Interviewer: The site on this putative quinol monooxygenase from Bacteroidota mixes greasy side chains with charged ones. How does a binder cover the first kind without leaving the second stripped of water and unpaired? We begin with an 87-residue minibinder.

Target: MINIIIPFQVKTQSLEKVHSIIGDFLLEIQKNEPGTLLYKSFQQKDDPSKFIHVMTFKDEAAQLYHRQSTHCKKFVDALYPLCEMDPQPTFYHEIIANTTK

Starting binder: DDAEEAFRRLRRELEREFGVPLSSAFFEQFRRIAENNSAEQASRDLDRFARRFLSRQGSRKLRNSRNRERALRALRRFFYKTLLRIF

Predicted structure:
């Protein structure tokens, strides 16, 4: 499994637009990416311009399929110009996960 | 197409802001690094290559550590946005 955490910060005047493009991105992932096992977008409570995306892919092929998709290109092209701090991807091993529902 | 246009903008930015010329050979090497199926490995190779490249530049502007950081950030942004499409 491939685990990626991506912090980024957006320009404050762009918050409504950022919410919209994240929403569209989620819908496309749900429709087209069975190998993307988890996608969560978090907005910091104390500074709403700061976000973290957490993603888990089944394997390297699923992660590559995601990055090569037209909806990922569209999202990246729309998001990066709105960033005050660019996305900073970091890769993780999962140590343990809680299975509660 | 879009990657070549983005590279031309990056080249103008690096030369204008930092006095760093970027060649077609540099672009081909960046593309080769991005062709790795593993984004994690591509990210490591990017950091290594970009830091080595900038350390070999004779530009006076790169003696300033803030400018070195800004130049590295511009290279990383192009790589993640255009070549890897990281999200």
């Amino acid at each position: 499994m491939i685990n990626i955490i991506i912090p980024f910060q957006v320009k404050t005047q762009s918050l409504e637009k950022v919410h919209s493009i994240i929403g569209d991105f989620l819908l496309e992932i749900q429709k087209n990416e069975p190998g993307t096992l988890l996608y969560k977008s978090f907005q910091q409570k104390d500074d709403p311009s700061k976000f973290i995306h957490v993603m888990t892919f089944k394997d390297e092929a699923a992660q590559l399929y995601h990055r090569q998709s037209t909806h990922c290109k569209k999202f990246v092209d729309a998001l990066y110009p709105l960033c005050e701090m660019d996305p900073q991807p970091t890769f993780y091993h999962e140590i343990i996960a809680n299975t509660t529902k | 197409d879009d990657a070549e246009e983005a590279f031309r903008r990056l080249r103008r930015e690096l030369e204008r802001e930092f006095g760093v010329p970027l060649s077609s050979a540099f672009f081909e090497q960046f593309r080769r690094i991005a062709e790795n199926n593993s984004a994690e490995q591509a990210s490591r190779d990017l950091d290594r290559f970009a830091r080595r490249f900038l350390s070999r530049q004779g530009s006076r502007k790169l003696r300033n550590s803030r400018n070195r950081e800004r130049a590295l950030r511009a290279l990383r942004r192009f790589f993640y946005k255009t070549l890897l499409r990281i999200f």

Designer: Every structure and change in binding here is a computed prediction, not a measurement. Initially, the binder's terminal Phe87 sits among target residues including Ile6, Phe8 and Phe75. Binder helix 3 meets target Phe91, and helix 4 pairs Arg77 with target Asp86.

Interviewer: Is binding preserved with S43V+K81Q?

Designer: Preserved and improved, the prediction says. Binder Ser43 only grazes target Phe91, whereas valine packs against it, plausibly a better match for an aromatic ring. Gln81 keeps lysine's contacts with target Val76 and Tyr80. Both substitutions enter the baseline, our best design so far.

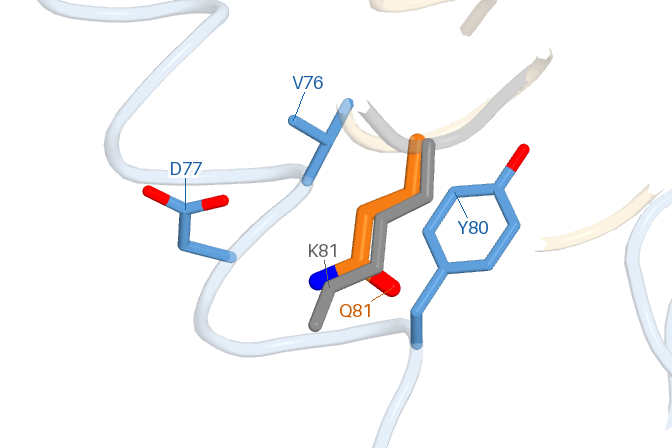
K81Q near target Val76, Asp77 and Tyr80, with the old side chain gray, the new one orange and target residues blue. Dashes in these pictures mark polar contacts in a single prediction; the text follows the consensus of the predictions, so the two can differ.

Interviewer: Could Q81T+L84F+R85P boost binding?

Designer: Yes, a gain is predicted. Binder Thr81 keeps its packing and adds a backbone hydrogen bond to target Lys73, while Phe84, like leucine, lies against target Arg67. Pro85 trades arginine's contact with Lys73 for target Cys72 and Val76, perhaps easing repulsion between positive charges. The credit can't be divided, and all three carry forward.

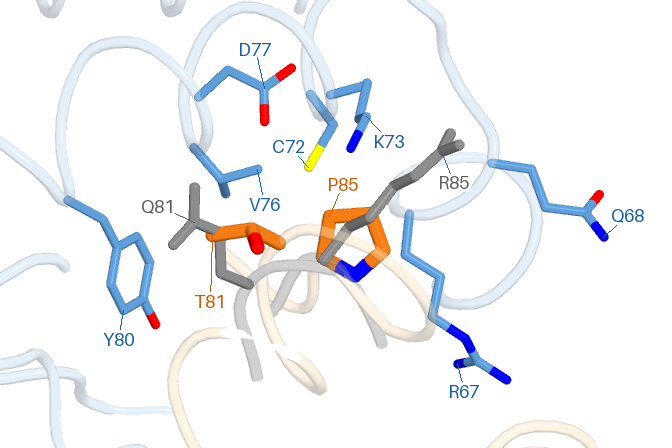
R85P and Q81T beside target Cys72, Lys73, Val76 and Tyr80.

Interviewer: Imagine the baseline with Y80K+F87E. How would affinity compare?

Designer: Far lower, by prediction, with no reliable binding arrangement. The binder gives up Tyr80's ring against target Tyr80 and Pro89, and Phe87's in the hydrophobic pocket. Burying glutamate there would probably be costly.

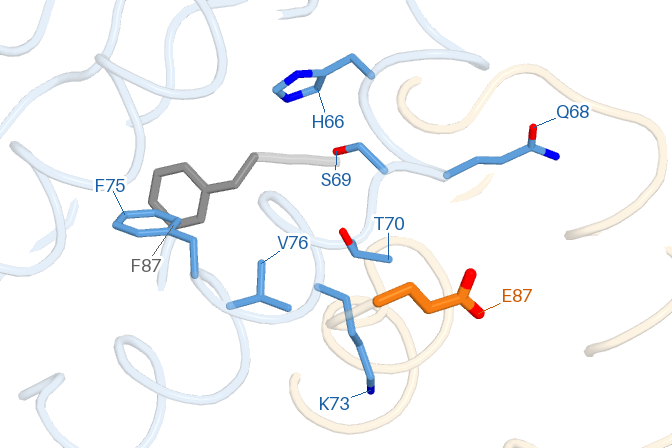
F87E overlaid on the baseline pose, near target His66, Phe75 and Val76.

Interviewer: What does E40K+Y80R+F87Y do to affinity?

Designer: It sharply reduces predicted affinity, and the pose becomes uncertain. The binder reverses a charge beside target Phe91, puts another by target Pro89 and adds a hydroxyl to its pocket residue. Any of these might disturb nonpolar packing.

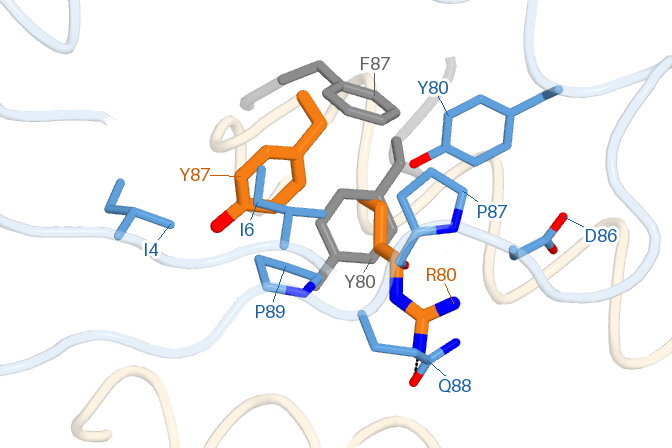
F87Y and Y80R with target Ile4, Ile6, Tyr80 and Pro89.

Interviewer: Does binding survive S38L+R73E+R77E?

Designer: It's predicted to fall steeply. Binder Leu38 gains packing on target Glu60, but both arginines' salt bridges to target Asp86 vanish, along with their hydrogen bonds to the nearby target backbone. Glutamates presumably repel this acidic loop.

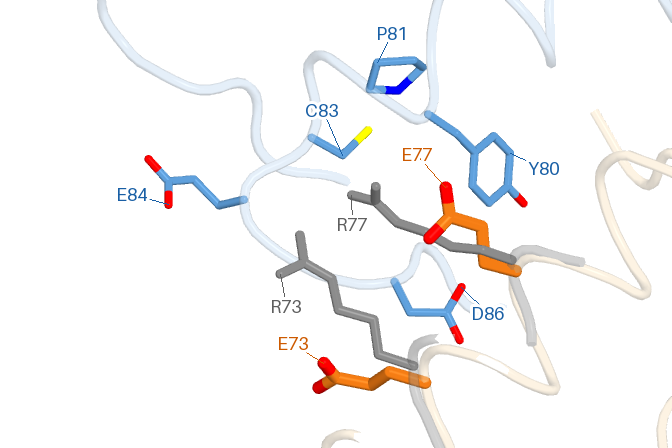
R77E and R73E facing target Tyr80, Cys83, Glu84 and Asp86.

Interviewer: Might E40G+V43A+R73L strengthen binding?

Designer: No, a large loss is predicted. Binder Leu73 cannot reproduce arginine's bonds to target Cys83, Glu84 and Asp86. Gly40 nearly loses touch with target Phe91, though Ala43 still reaches it. Both patches probably suffer.

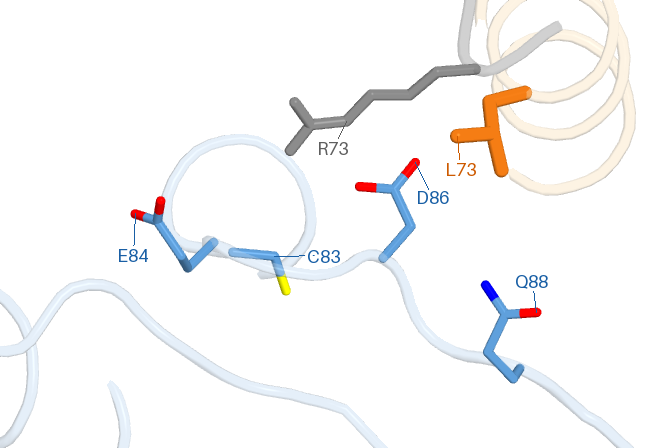
R73L near target Cys83, Glu84, Asp86 and Gln88.

Interviewer: How would a D2E+S38T+F87M version compare?

Designer: Its predicted affinity is higher. Binder Thr38 packs on target Glu60, which serine only brushed, and Glu2 just reaches target Lys73. Met87 drops target Leu79 and Tyr80 but keeps the other pocket contacts and the backbone hydrogen bonds to target Tyr39 and His66. Its flexible chain may fit more comfortably, although it isn't tested alone. This becomes the baseline.

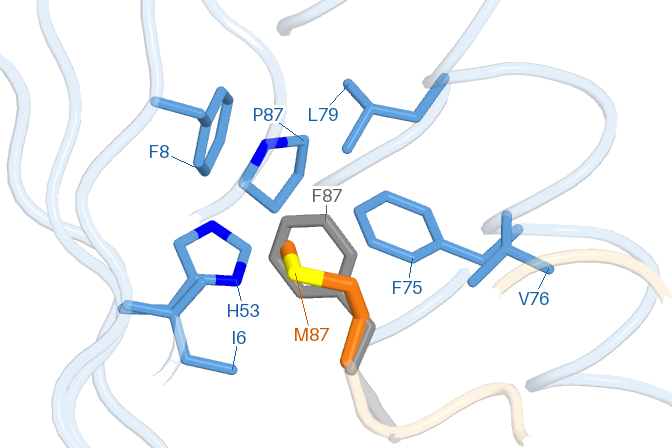
F87M among target Ile6, Phe8, His53, Phe75 and Val76.

Interviewer: What is the effect of A34I+R77D+F84Y?

Designer: Predicted binding drops greatly, with no dependable pose. Binder positions 34 and 84 both grow beside target Arg67, but I suspect Asp77, which puts a negative charge where arginine paired with target Asp86.

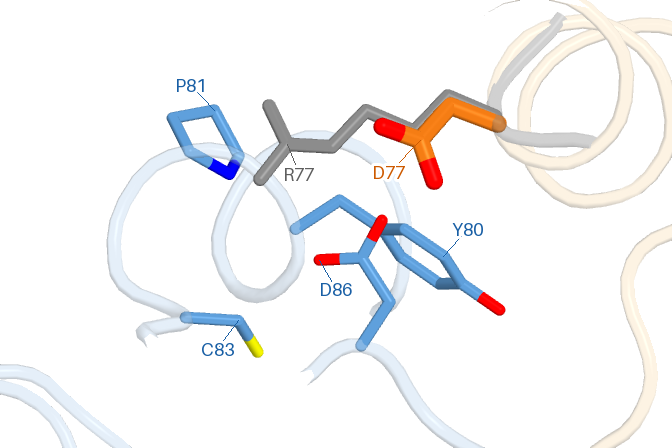
R77D overlaid on the baseline pose, near target Tyr80 and Asp86.

Interviewer: Is binding maintained with E2F+E40D+R73F?

Designer: No, it's predicted to weaken. Binder Asp40 still packs on target Phe91, and Phe2 finds no lasting partner. Phe73 merely skims target Asp86 and Gln88, so losing arginine's salt bridge and hydrogen bonds is a likely cause.

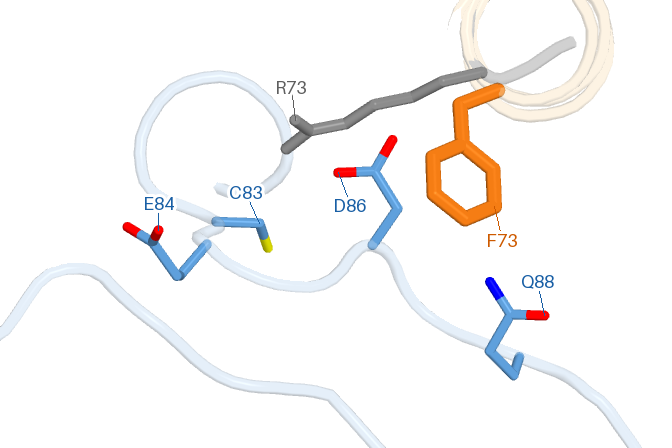
R73F beside target Cys83, Glu84, Asp86 and Gln88.

Interviewer: Could E2A+R73K improve binding?

Designer: Predicted binding stays about level, so the baseline stands. Binder Ala2 gives up only a marginal contact. Lys73 on the binder loses arginine's hydrogen bonds and salt bridge, yet still rests against target Asp86. Keeping a positive charge nearby may be enough.

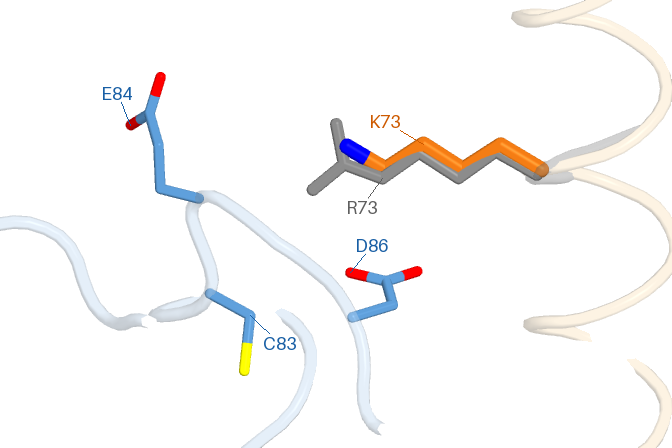
R73K near target Cys83, Glu84 and Asp86.

Interviewer: Suppose we make T82Y+P85R+M87F. Where does affinity land?

Designer: Far below the baseline in the prediction, without a trustworthy pose. Binder position 82 had little contact to lose, and phenylalanine has occupied the pocket before. Arg85, however, replaces proline's packing on target Arg67, Cys72 and Val76 with a charge that Arg67 may repel.

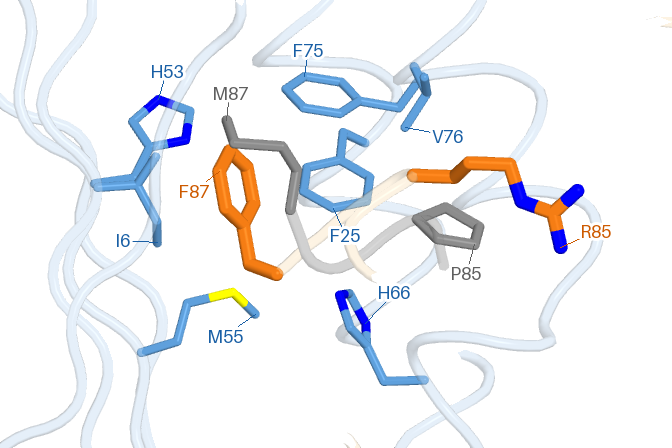
M87F and P85R with target Ile6, Phe25, His66, Phe75 and Val76.

Interviewer: What does Y80M+F84Q do?

Designer: It lowers predicted affinity. Binder Met80 keeps target Tyr80 but loses Pro89, while Gln84 still lies on target Arg67. Binder Ala39 and Val43 also shed contacts, suggesting that the aromatic rings help seat helix 3.

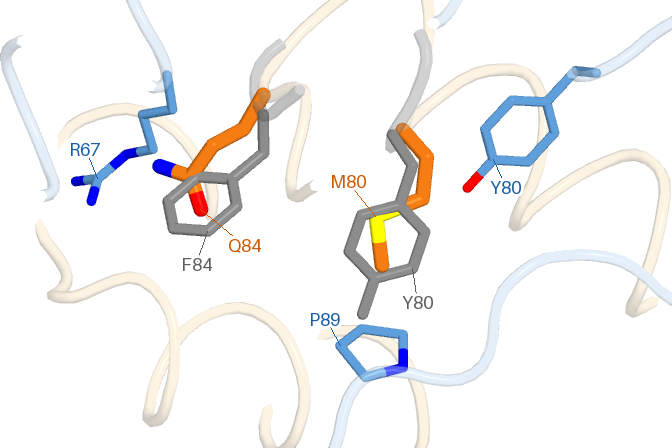
Y80M and F84Q beside target Arg67, Tyr80 and Pro89.

Interviewer: Does binding hold up with V43Q+F84W+I86V?

Designer: No, the predicted loss is large. Binder Val86 keeps target Pro89 but no longer reaches Ile4 or Phe91, perhaps leaving a gap. Yet Trp84 stays on target Arg67, and Gln43 adds a hydrogen bond to Pro89's backbone, so contacts explain the drop only partly.

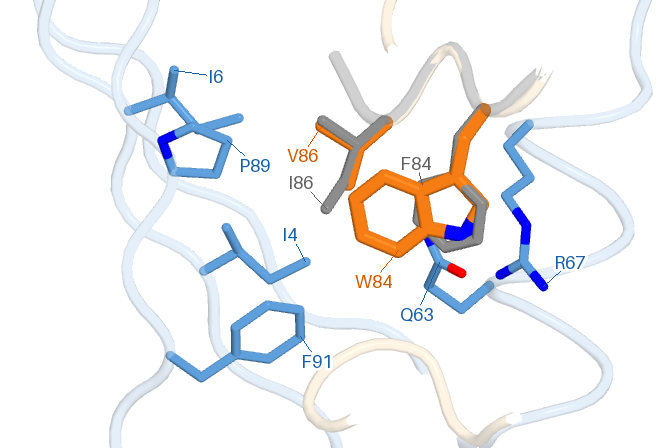
I86V and F84W near target Ile4, Arg67, Pro89 and Phe91.

Interviewer: Could R77K+F84Y+M87V tighten binding?

Designer: No, weaker binding is expected. Binder Tyr84 gains a hydrogen bond to target Arg67, but Lys77 loses the salt bridge to target Asp86. Val87 picks up target Phe25 while losing Ile6, Phe8 and His53, so it may be too short for the pocket.

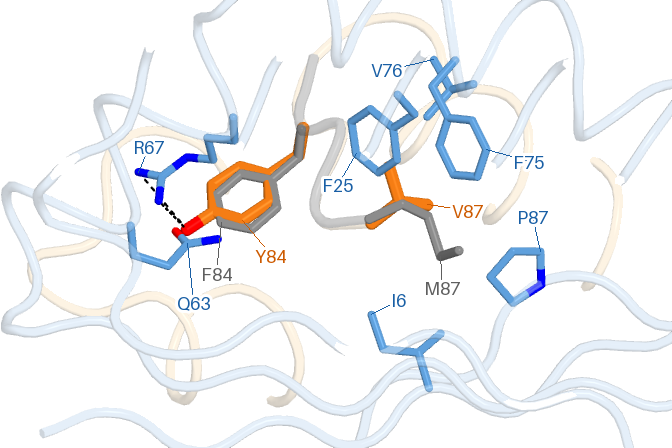
M87V and F84Y with target Ile6, Phe25, Arg67 and Phe75.

Interviewer: Picture E2Q+R73S+F84N. How does that compare?

Designer: Its computed affinity is lower. Binder Gln2 has no steady partner, Ser73 hardly reaches target Asp86, and Asn84 only brushes target Arg67. These small polar side chains seem unable to replace arginine's charge and phenylalanine's broad face.

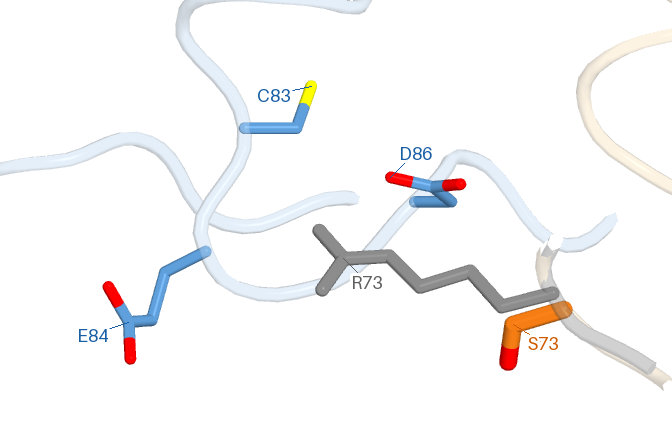
R73S near target Cys83, Glu84 and Asp86.

Interviewer: What happens to affinity with E40A+I86E?

Designer: It falls heavily in the prediction, and no convincing pose emerges. Binder Ala40 offers target Phe91 less surface, while Glu86 puts a charge where isoleucine packed on target Ile4, Pro89 and Phe91. That mismatch is plausibly the greater problem.

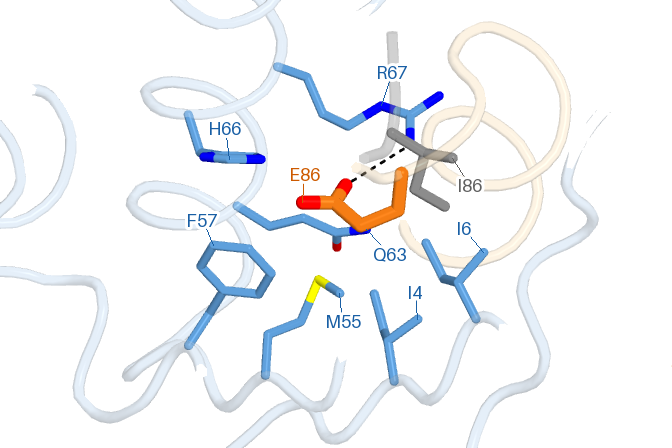
I86E among target Ile4, Ile6, Met55 and Arg67.

Interviewer: Is binding preserved with T82Y+M87F?

Designer: No, it's predicted to decline. Binder Phe87 regains target Leu79 and Tyr80, and Tyr82, like threonine, only grazes target Lys73. Binder residues 77, 80 and 81 lose some packing, so the bulkier pair may shift helix 4. The earlier candidate that also carried P85R fares much worse, which points to Arg85 as harmful in this setting.

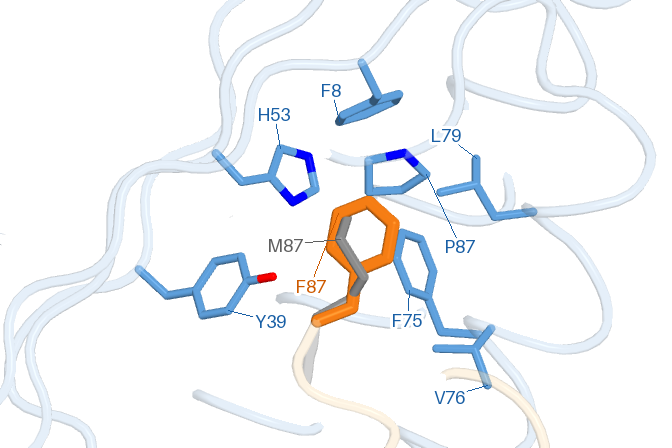
M87F among target Phe8, Tyr39, His53, Phe75 and Leu79.

Interviewer: Might A34R+V43F+P85A enhance binding?

Designer: No, it's expected to weaken greatly. Binder Arg34 finds no stable partner, and Phe43 keeps valine's partners, target Pro89 and Phe91. Ala85 loses target Arg67, and binder Tyr80 loses Pro89. Crowding or a looser tail could contribute, but these modest contact changes don't account for so large a drop.

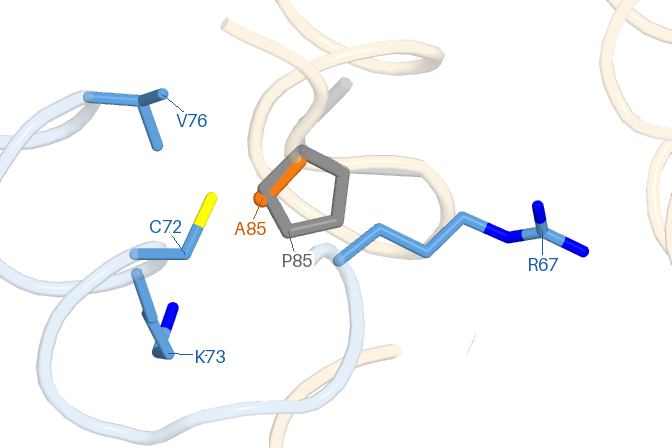
P85A beside target Arg67, Cys72, Lys73 and Val76.

Interviewer: And how would A34S+R77E+T82I compare with the baseline?

Designer: Predicted affinity is much lower, and the placement is unreliable. Binder positions 34 and 82 scarcely met the target before. Glu77 is the likelier cause, since it again sets an acid opposite target Asp86.

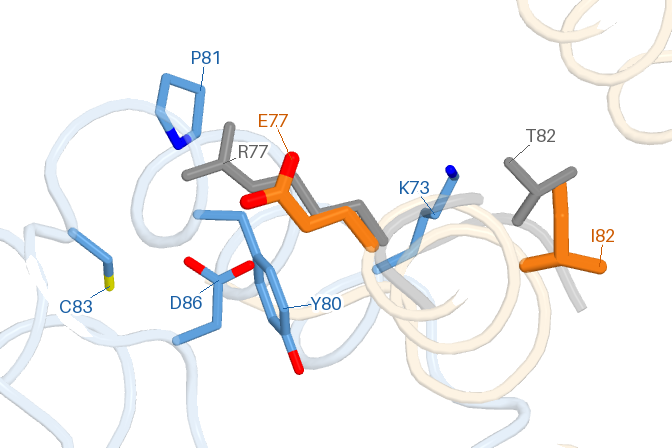
R77E and T82I overlaid on the baseline pose, near target Lys73, Tyr80 and Asp86.

Interviewer: Which design comes out best overall?

Designer: The one carrying D2E+S38T+S43V+K81T+L84F+R85P+F87M relative to the start. It's predicted to bind far better, with a confidently modelled interface.

Final binder: DEAEEAFRRLRRELEREFGVPLSSAFFEQFRRIAENNTAEQAVRDLDRFARRFLSRQGSRKLRNSRNRERALRALRRFFYTTLFPIM

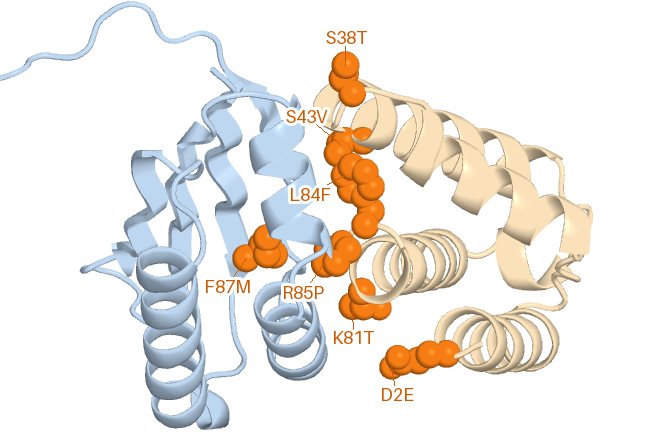
The whole final complex, with the target pale blue, the binder pale orange and side chains that differ from the start as orange spheres.

Interviewer: So what does this target want from a binder?

Designer: The predictions favor a hydrophobic tail supported by positive charge on helix 4, though grouped substitutions leave individual credit uncertain. Binder position 87 suits a large nonpolar side chain in the pocket lined by target Ile6, Phe8 and Phe75, with methionine in the best design. Ile86 covers target Ile4, Pro89 and Phe91, Pro85 fits against target Cys72 and Val76, and Phe84 lies on target Arg67.

Along the binder's helices, they favor compact, nonpolar Val43 against target Phe91, aromatic Tyr80 across target Tyr80 and Pro89, and Thr81 against target Val76. Facing target Asp86, they favor arginine at binder position 77 and a positive charge at 73, where lysine appears tolerated. They argue against acids at binder positions 73, 77, 86 and 87, shortening 86 or 87 to valine, and replacing the ring at 80 or the proline at 85.